The binder covers a patch of an arthropod beta-lactamase-like protein 2 made of several largely hydrophobic strands and the neighbouring loops, some of them rich in histidine. It is a 65-residue minibinder that presents three strands and its second helix to this surface.

Target sequence: MSAKIPSVSQLSSRIIRVLGMNPGPMTLQGTNSYILGTGKRRLLLDTGEPDHLEYVNNLKQVLSKESISLEHIVLSHWHRDHVGGLQDIYKHINPDDATIWKHKGTDPESQSTDFMPENKTLQTLSDGQVLTVEGATLRCVYYGVIFIVIINSTLK

Starting binder sequence: MVKLLLETPNVLIFEGPNGDPWIVANVGEYKDEVKEIFLDVLEGFPEEEIEKEIERRIKKLLRSR

Predicted starting complex, target first:
Amino acid sequence: MSAKIPSVSQLSSRIIRVLGMNPGPMTLQGTNSYILGTGKRRLLLDTGEPDHLEYVNNLKQVLSKESISLEHIVLSHWHRDHVGGLQDIYKHINPDDATIWKHKGTDPESQSTDFMPENKTLQTLSDGQVLTVEGATLRCVYYGVIFIVIINSTLK
Amino acid sequence: MVKLLLETPNVLIFEGPNGDPWIVANVGEYKDEVKEIFLDVLEGFPEEEIEKEIERRIKKLLRSR
Repeated sequence: MSAKIPSVSQLSSRIIRVLGMNPGPMTLQGTNSYILGTGKRRLLLDTGEPDHLEYVNNLKQVLSKESISLEHIVLSHWHRDHVGGLQDIYKHINPDDATIWKHKGTDPESQSTDFMPENKTLQTLSDGQVLTVEGATLRCVYYGVIFIVIINSTLK
Repeated sequence: MVKLLLETPNVLIFEGPNGDPWIVANVGEYKDEVKEIFLDVLEGFPEEEIEKEIERRIKKLLRSR
């Protein structure tokens, strides 16, 4: 019996992958979210597409089982990542203490905030900006395409 | 030992020389070039120079395209 790709995977001591549960040509085996860090407050990279309650439930279970919460939510895709996964997360998990970040980009569509939950503020992630949680550092590098470089240390 | 841990259309994850993972997202059409840059730099550069050299090569790649 071969296992399908697990919906939640520990890829390393610092990375938990949560499968987006939306397989397709552009997403292959589902759009992934990544929980980064080793401490109580983690960084969530990307939120998948809207209307995938199984994804949101899996994310909720990981946060509960590991006794962790979100310090930062970072959106790496601009115009094509207003899929509503963020709104579903707030509806079902409501991580009130998290700060939501996105690079503004250069395309007109990248300026939209239609994907935001009501009454939440989107912070602009600037070029070269660093976000840190215990066990993970995210640095934004943008030159027309967003590249997010995570520098992790096993000594932390 | 540097190696590729995960490759998707938009995300690459590497294990760096000290076992720490590195993630680069939103690679898009540049995936193969970015993969080569990370593998080369993570293996061939001192830890304190890795980030700067990766930035330098990505900037060069994006300007040439």

All structures here are computed, and every change in binding is a model's prediction for that variant, not a measurement. Each trial is compared with the parent sequence, meaning the best design up to that point.

## Trial 1: A25P

A25P weakens predicted binding. In the binder's third strand, A25 only grazes target L45, S76, I146 and F147, whereas proline packs against L45 and S76. Proline also removes a backbone NH and restricts the strand's geometry, which may cost more than the packing returns.

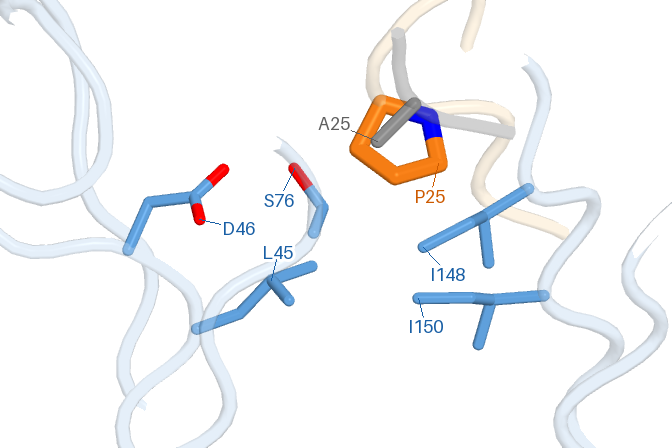
A25P beside target L45, S76 and I148, with the old side chain gray, the new one orange and target residues blue. Each close-up shows one of several predicted models, with close polar atoms joined by dashes; only those that persist from model to model count as bonds in the text.

## Trial 2: V27A/L62E

After V27A/L62E, the predicted affinity is about the same. Binder loop residue V27 has no stable contact, and alanine merely brushes target V145 and I146. In the second helix, L62 lies against target Y143, while glutamate rests on Y142 instead. The pair is tolerated but not kept.

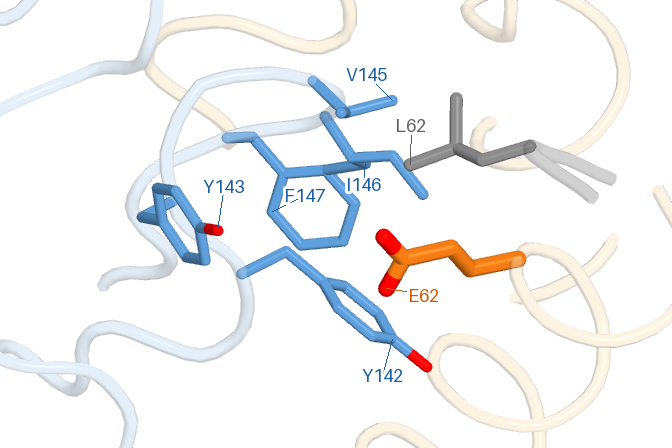
L62E near target Y142, Y143 and V145.

## Trial 3: N26D

With N26D, binding would probably be compromised. N26, in the loop after the binder's third strand, packs against target H77; aspartate keeps that contact and adds I146. Since the two side chains are nearly the same shape, the likely trouble is the negative charge or the loss of the amide's hydrogen-bond donor.

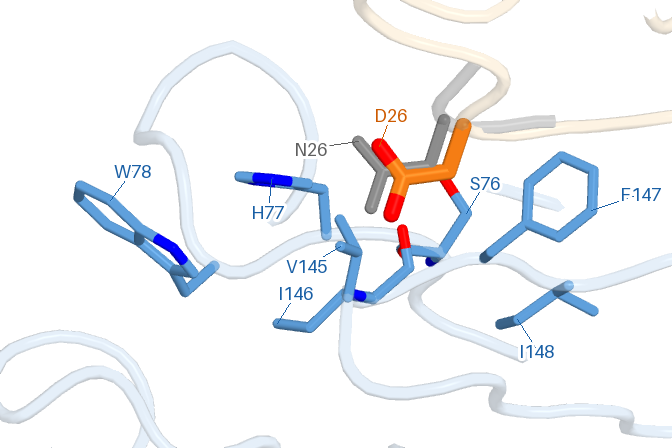
N26D among target H77, V145 and I146.

## Trial 4: L6D/W22Y

The binder bearing L6D/W22Y is predicted to engage the target more tightly than the parent sequence does. In the first strand, L6 simply leans on target Y34. Aspartate forms a salt bridge with target R17, hydrogen-bonds to N32 and Y34, and packs against L11, so its carboxylate finds a ready-made polar site.

In the third strand, W22 contacts target V149 and tyrosine contacts I150. The whole binder shifts, bringing its P9 onto target T27 and its N10 into a hydrogen bond with target H79. The aspartate offers the more obvious explanation, though this trial cannot separate the two substitutions. Both are carried forward.

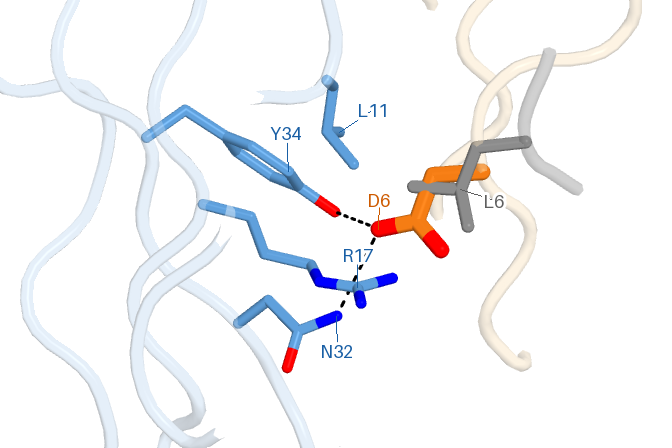
L6D with target L11, R17, N32 and Y34.

## Trial 5: L5E/E55Q

L5E/E55Q sharply weakens predicted binding. L5, in the binder's first strand, skims target L11 and S12, and glutamate makes no lasting contact. In the second helix, glutamine packs against target Y143 just as E55 does. Elsewhere, binder P9 leaves target T27 and binder N10 loses a hydrogen bond to target H77. A charge at position 5 may unsettle the strand, but the local contacts hardly explain so large a drop.

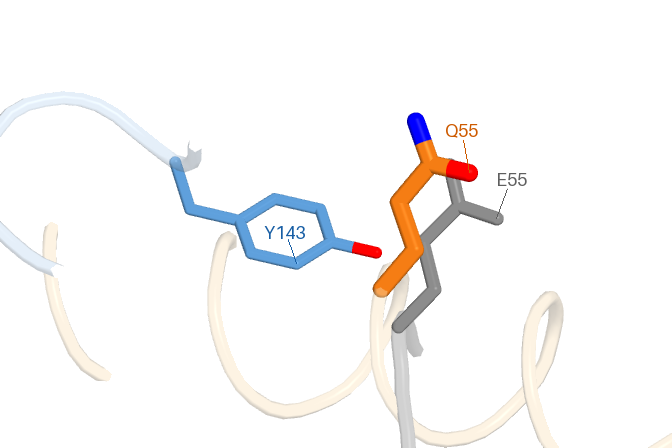
E55Q next to target Y143.

## Trial 6: I23F/E55F

After I23F/E55F, the computed affinity is lower. I23, in the binder's third strand, fits among target L36, L45 and I151. Phenylalanine keeps the backbone hydrogen bond to target V149 but packs against Y34, L45 and V149. At binder position 55, the new ring leaves target Y143 for V141 and I148. Binder N10 loses its bonds to target H77 and H79, suggesting that one or both rings disturb how the binder sits.

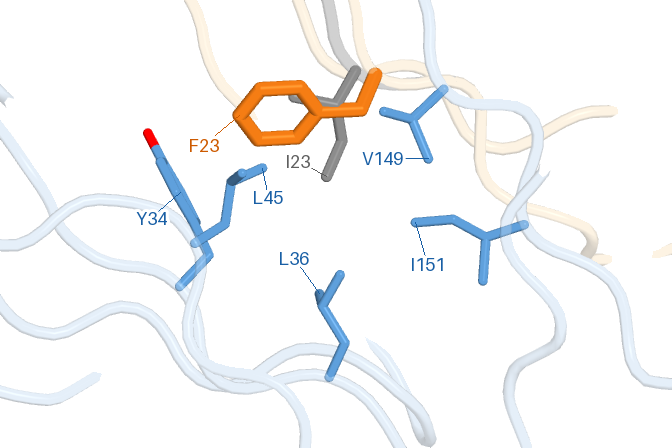
I23F among target Y34, L36, L45, V149 and I151.

## Trial 7: G19S/E55Q

With G19S/E55Q, binding would probably be little changed. G19, at the start of the binder's third strand, makes a backbone hydrogen bond to target R14, which serine only grazes. Q55 stays against target Y143 and adds a hydrogen bond to it. Neither substitution is kept. Because E55Q is tolerated here, L5E becomes the likelier cause of the drop in trial 5.

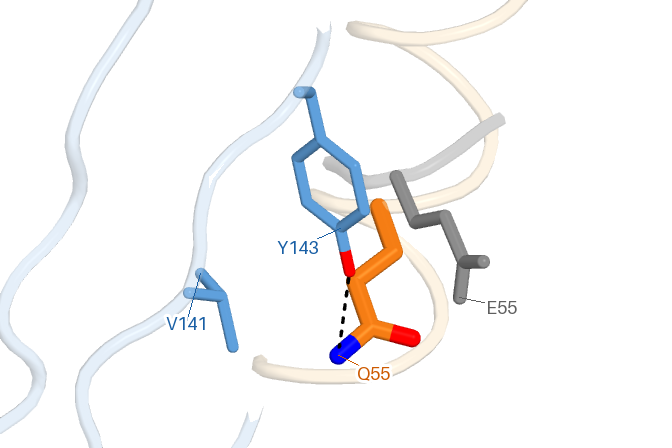
E55Q with target V141 and Y143.

## Trial 8: T8H/N26G

The binder bearing T8H/N26G is predicted to hold the target less tightly than the parent sequence does. T8, in the first strand, lightly touches target G30, N32 and Y34; histidine packs against N32 and hydrogen-bonds to it. Glycine gives up N26's packing on target H77 and its hydrogen bond to the target V145 backbone. Binder P9 and N10 also lose their hold on the target loops, and either substitution could be responsible.

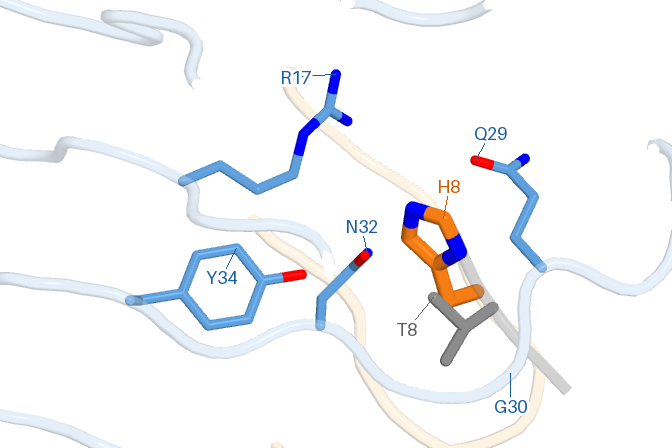
T8H near target G30, N32 and Y34.

## Trial 9: T8Q

T8Q weakens binding in the model. Like histidine, glutamine reaches target N32 for packing and a hydrogen bond that threonine does not make, while binder D20 loses a bond to target N152. The contacts give no clear reason for the decline. Possibly the small, branched threonine better suits the binder's strand, or longer side chains crowd the site where binder D6 also meets target N32.

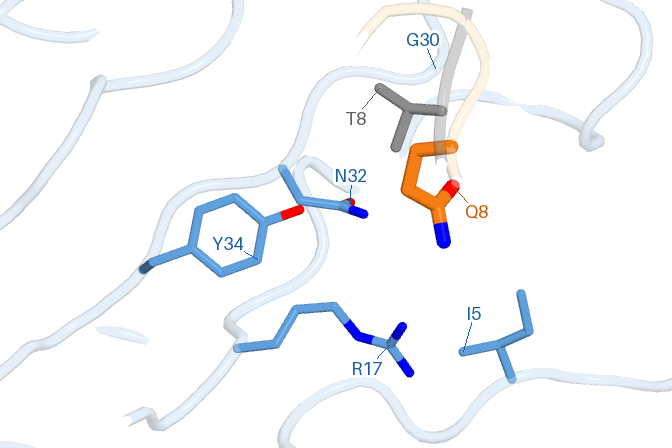
T8Q near target R17, N32 and Y34.

## Trial 10: N26D

After N26D, now made in the L6D/W22Y background, the predicted affinity is again lower. Aspartate still packs against target H77 but loses the hydrogen bond to the target V145 backbone, as expected if asparagine donates it to the carbonyl. Binder N10 also lets go of target H77 and H79. Similar results in two backgrounds argue for a neutral amide here.

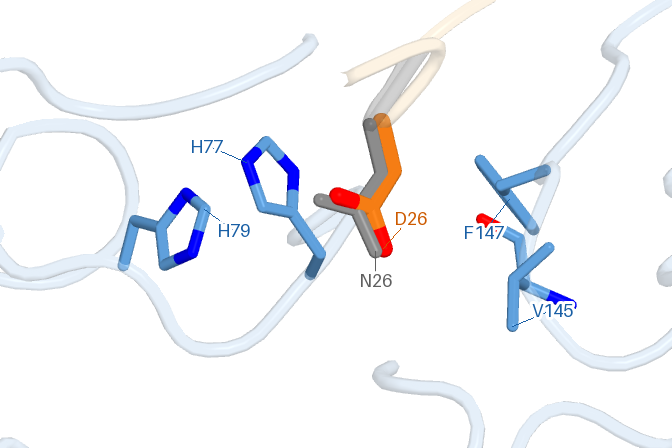
N26D with target H77, H79 and V145.

## Trial 11: I13S

With I13S, binding would probably suffer. I13, in the binder's second strand, packs against target Y34, whereas serine barely reaches target L11. Binder V11 and I23 pick up contacts with that tyrosine, but they apparently cannot replace a branched hydrophobic side chain seated against the ring.

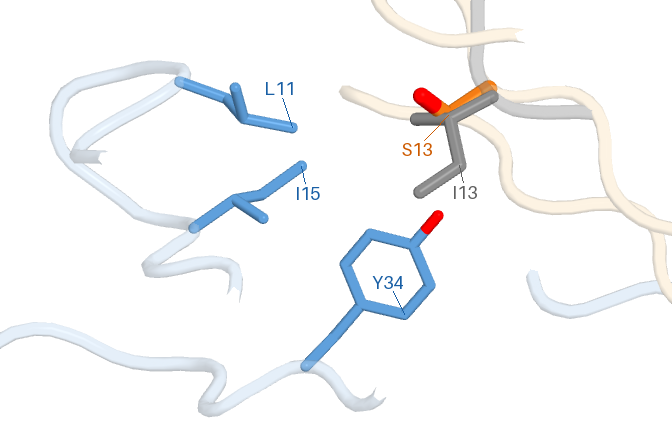
I13S near target L11, I15 and Y34.

## Trial 12: P21E

The binder bearing P21E is predicted to grip the target more tightly than the parent sequence does. P21, in the third strand, packs against target I15 and I151 and makes a backbone hydrogen bond with I151. Glutamate preserves all of this and adds a hydrogen bond to target S12 and a salt bridge to R14, although binder D20 loses its own bridge to that arginine. The gain could come from these polar contacts or from relieving the strand of a proline. P21E joins the parent sequence.

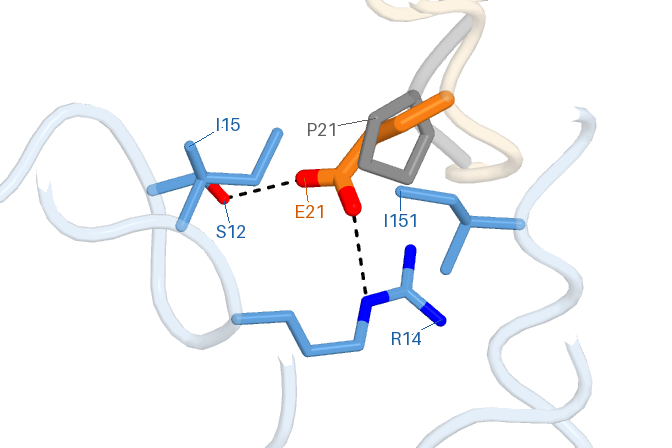
P21E with target S12, R14, I15 and I151.

## Trial 13: I13Y/V34L

I13Y/V34L greatly weakens predicted binding. Tyrosine at binder position 13 abandons target Y34 for L11 and I15, and binder I23 moves from target L36 to Y34. In the binder's first helix, leucine packs against target I146, which V34 only skims. The blame cannot be assigned, but as with I13S, a poorer result accompanies the loss of isoleucine's contact with the target ring.

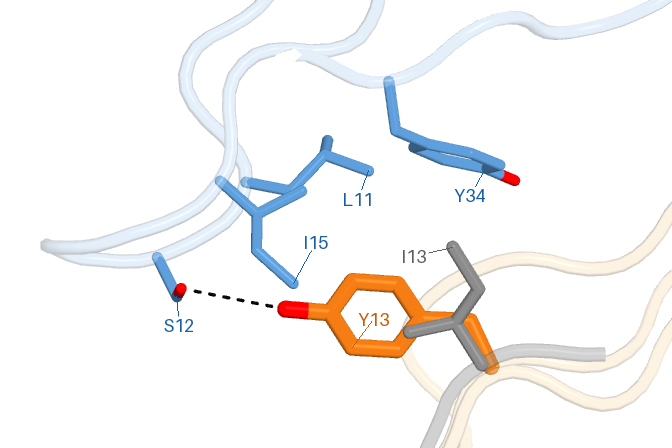
I13Y among target L11, I15 and Y34.

## Trial 14: E21I/E55K

After E21I/E55K, the predicted affinity is higher. Isoleucine surrenders glutamate's bonds to target S12 and R14 but retains the packing on I15 and I151 and the backbone bond to I151. Lysine lies against target Y143 as E55 does. Binder N18 and D20 gain hydrogen bonds to target S153, and binder N10 regains target H79.

The salt bridge at position 21 therefore seems dispensable. Isoleucine favors strands and suits its hydrophobic neighbours, while lysine can interact well with an aromatic ring, so either may contribute. Both are carried forward.

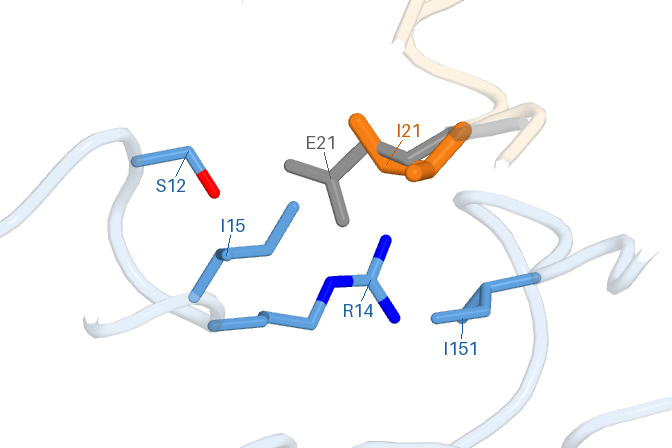
E21I with target S12, R14, I15 and I151.

## Trial 15: I58M

With I58M, binding would probably be poorer. I58, in the binder's second helix, packs against target Y143. Methionine keeps that contact and extends to target I146, while binder I54 loses Y143 and binder L62 gains it. The longer, more flexible side chain may seat the helix less well, though the contacts alone do not show why.

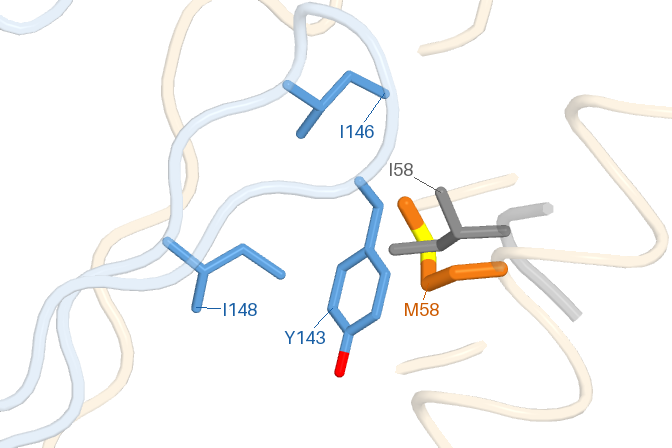
I58M beside target Y143 and I146.

## Trial 16: F38Y/L62F

The binder bearing F38Y/L62F is expected to engage the target less tightly than the parent sequence does. Position 38, in the first helix, only grazes target I148 with either ring. L62 lightly touches the target stretch from Y143 to I146, and phenylalanine presses against G144 and I146. Binder V24 loses its packing on target I148, so the added bulk may displace the central strand slightly.

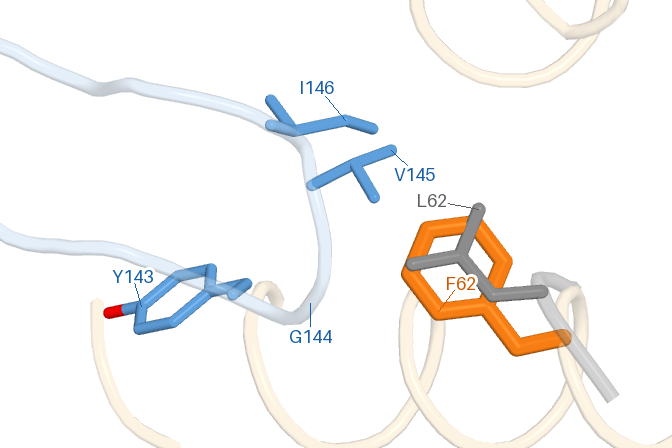
L62F near target Y143, G144, V145 and I146.

## Trial 17: V11S/N26F

V11S/N26F severely weakens predicted binding. In the binder's second strand, serine loses most of valine's contact with target Y34. Phenylalanine packs against target I146, forfeiting N26's contact with H77 and its bond to the V145 backbone. Binder V27 now pairs with target V145, but binder N10 loses both target histidines and binder A25 no longer packs on target F147. Two parts of the interface are disturbed at once, and their shares are unknown.

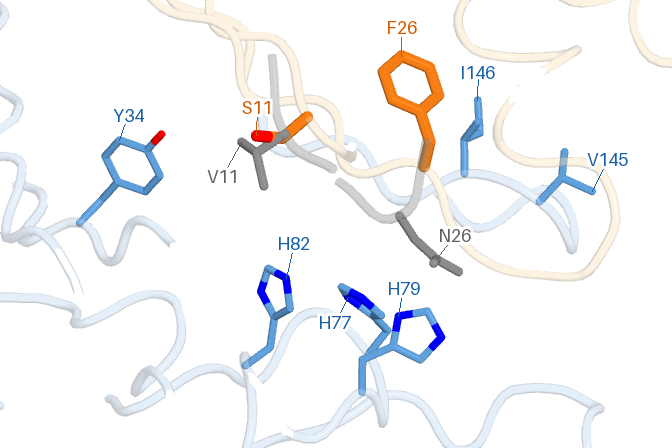
N26F and V11S with target Y34, H77, H79, V145 and I146.

## Trial 18: I54L

After I54L, the computed affinity is essentially the same. I54, in the binder's second helix, packs against target Y143, and leucine only brushes it. This contact appears expendable, perhaps because neighbouring binder residues still cover the ring. The parent sequence keeps I54.

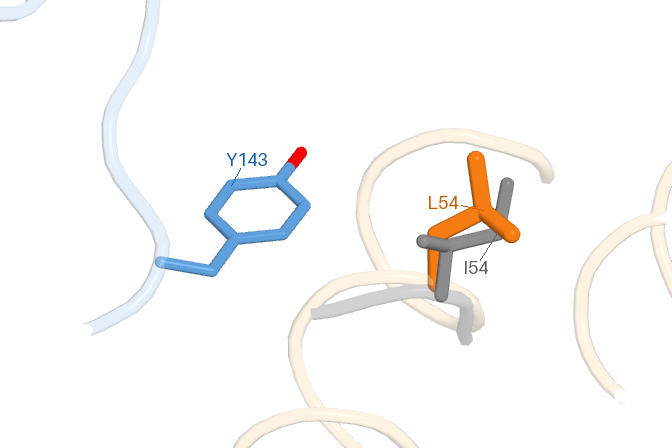
I54L next to target Y143.

## Trial 19: D6L/D20N

With D6L/D20N, binding would probably be badly compromised. Leucine at binder position 6 packs against target L11 and Y34 but loses the salt bridge to R17 and the hydrogen bonds to N32 and Y34. In the binder's third strand, asparagine retains packing on target N152 and a bond to the S153 backbone, but loses D20's side-chain bonds to both. Together with trial 4, this points to the value of D6, although neither trial changes it alone.

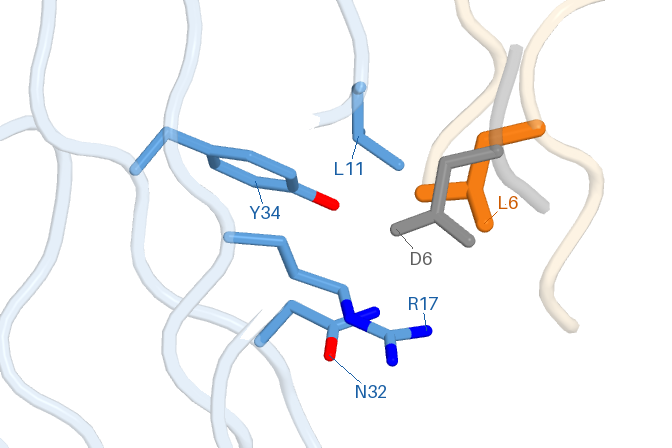
D6L with target L11, R17, N32 and Y34.

## What the target wants from a binder

The best design is the one from trial 14, which differs from the start by L6D/P21I/W22Y/E55K. It is predicted to bind far better than the starting design, and its modelled interface is confident.

Final binder sequence: MVKLLDETPNVLIFEGPNGDIYIVANVGEYKDEVKEIFLDVLEGFPEEEIEKEIKRRIKKLLRSR

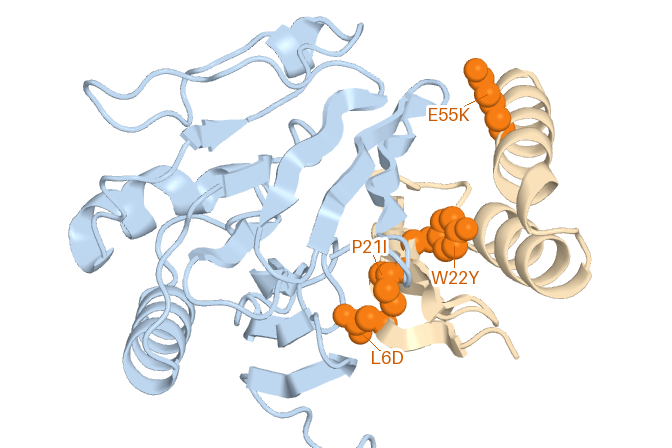
The final complex, with the target pale blue, the binder pale orange and the side chains that differ from the start as orange spheres.

The predictions favor a binder strand that pairs with the target's, joining the backbones of binder I21, I23 and A25 to target I151, V149 and F147. Branched aliphatic side chains suit this core, with I21 against target I15 and I23 against target L36 and L45. Alongside it, binder V11 and I13 cover target Y34. The second helix lays K55, I58 and K59 against target Y143, and its E51 forms a salt bridge with target R139.

Around this core, the predictions favor well-matched polar groups: an aspartate at position 6 facing target R17, N32 and Y34, another at 20 for target N152 and S153, and asparagine at 26 against target H77 and the V145 backbone. Binder N10 is never varied, but its bonds to target H77 and H79 often disappear in poorer variants.

The single substitutions argue against proline at 21 or 25, aspartate at 26, serine at 13, glutamine at 8 and methionine at 58. The paired ones suggest, less firmly, avoiding a charge at 5 and new aromatic rings at 13, 23, 26, 55 or 62. An extra contact is often not enough, and the predictions tend to favor side chains that fit without disturbing the interactions already in place.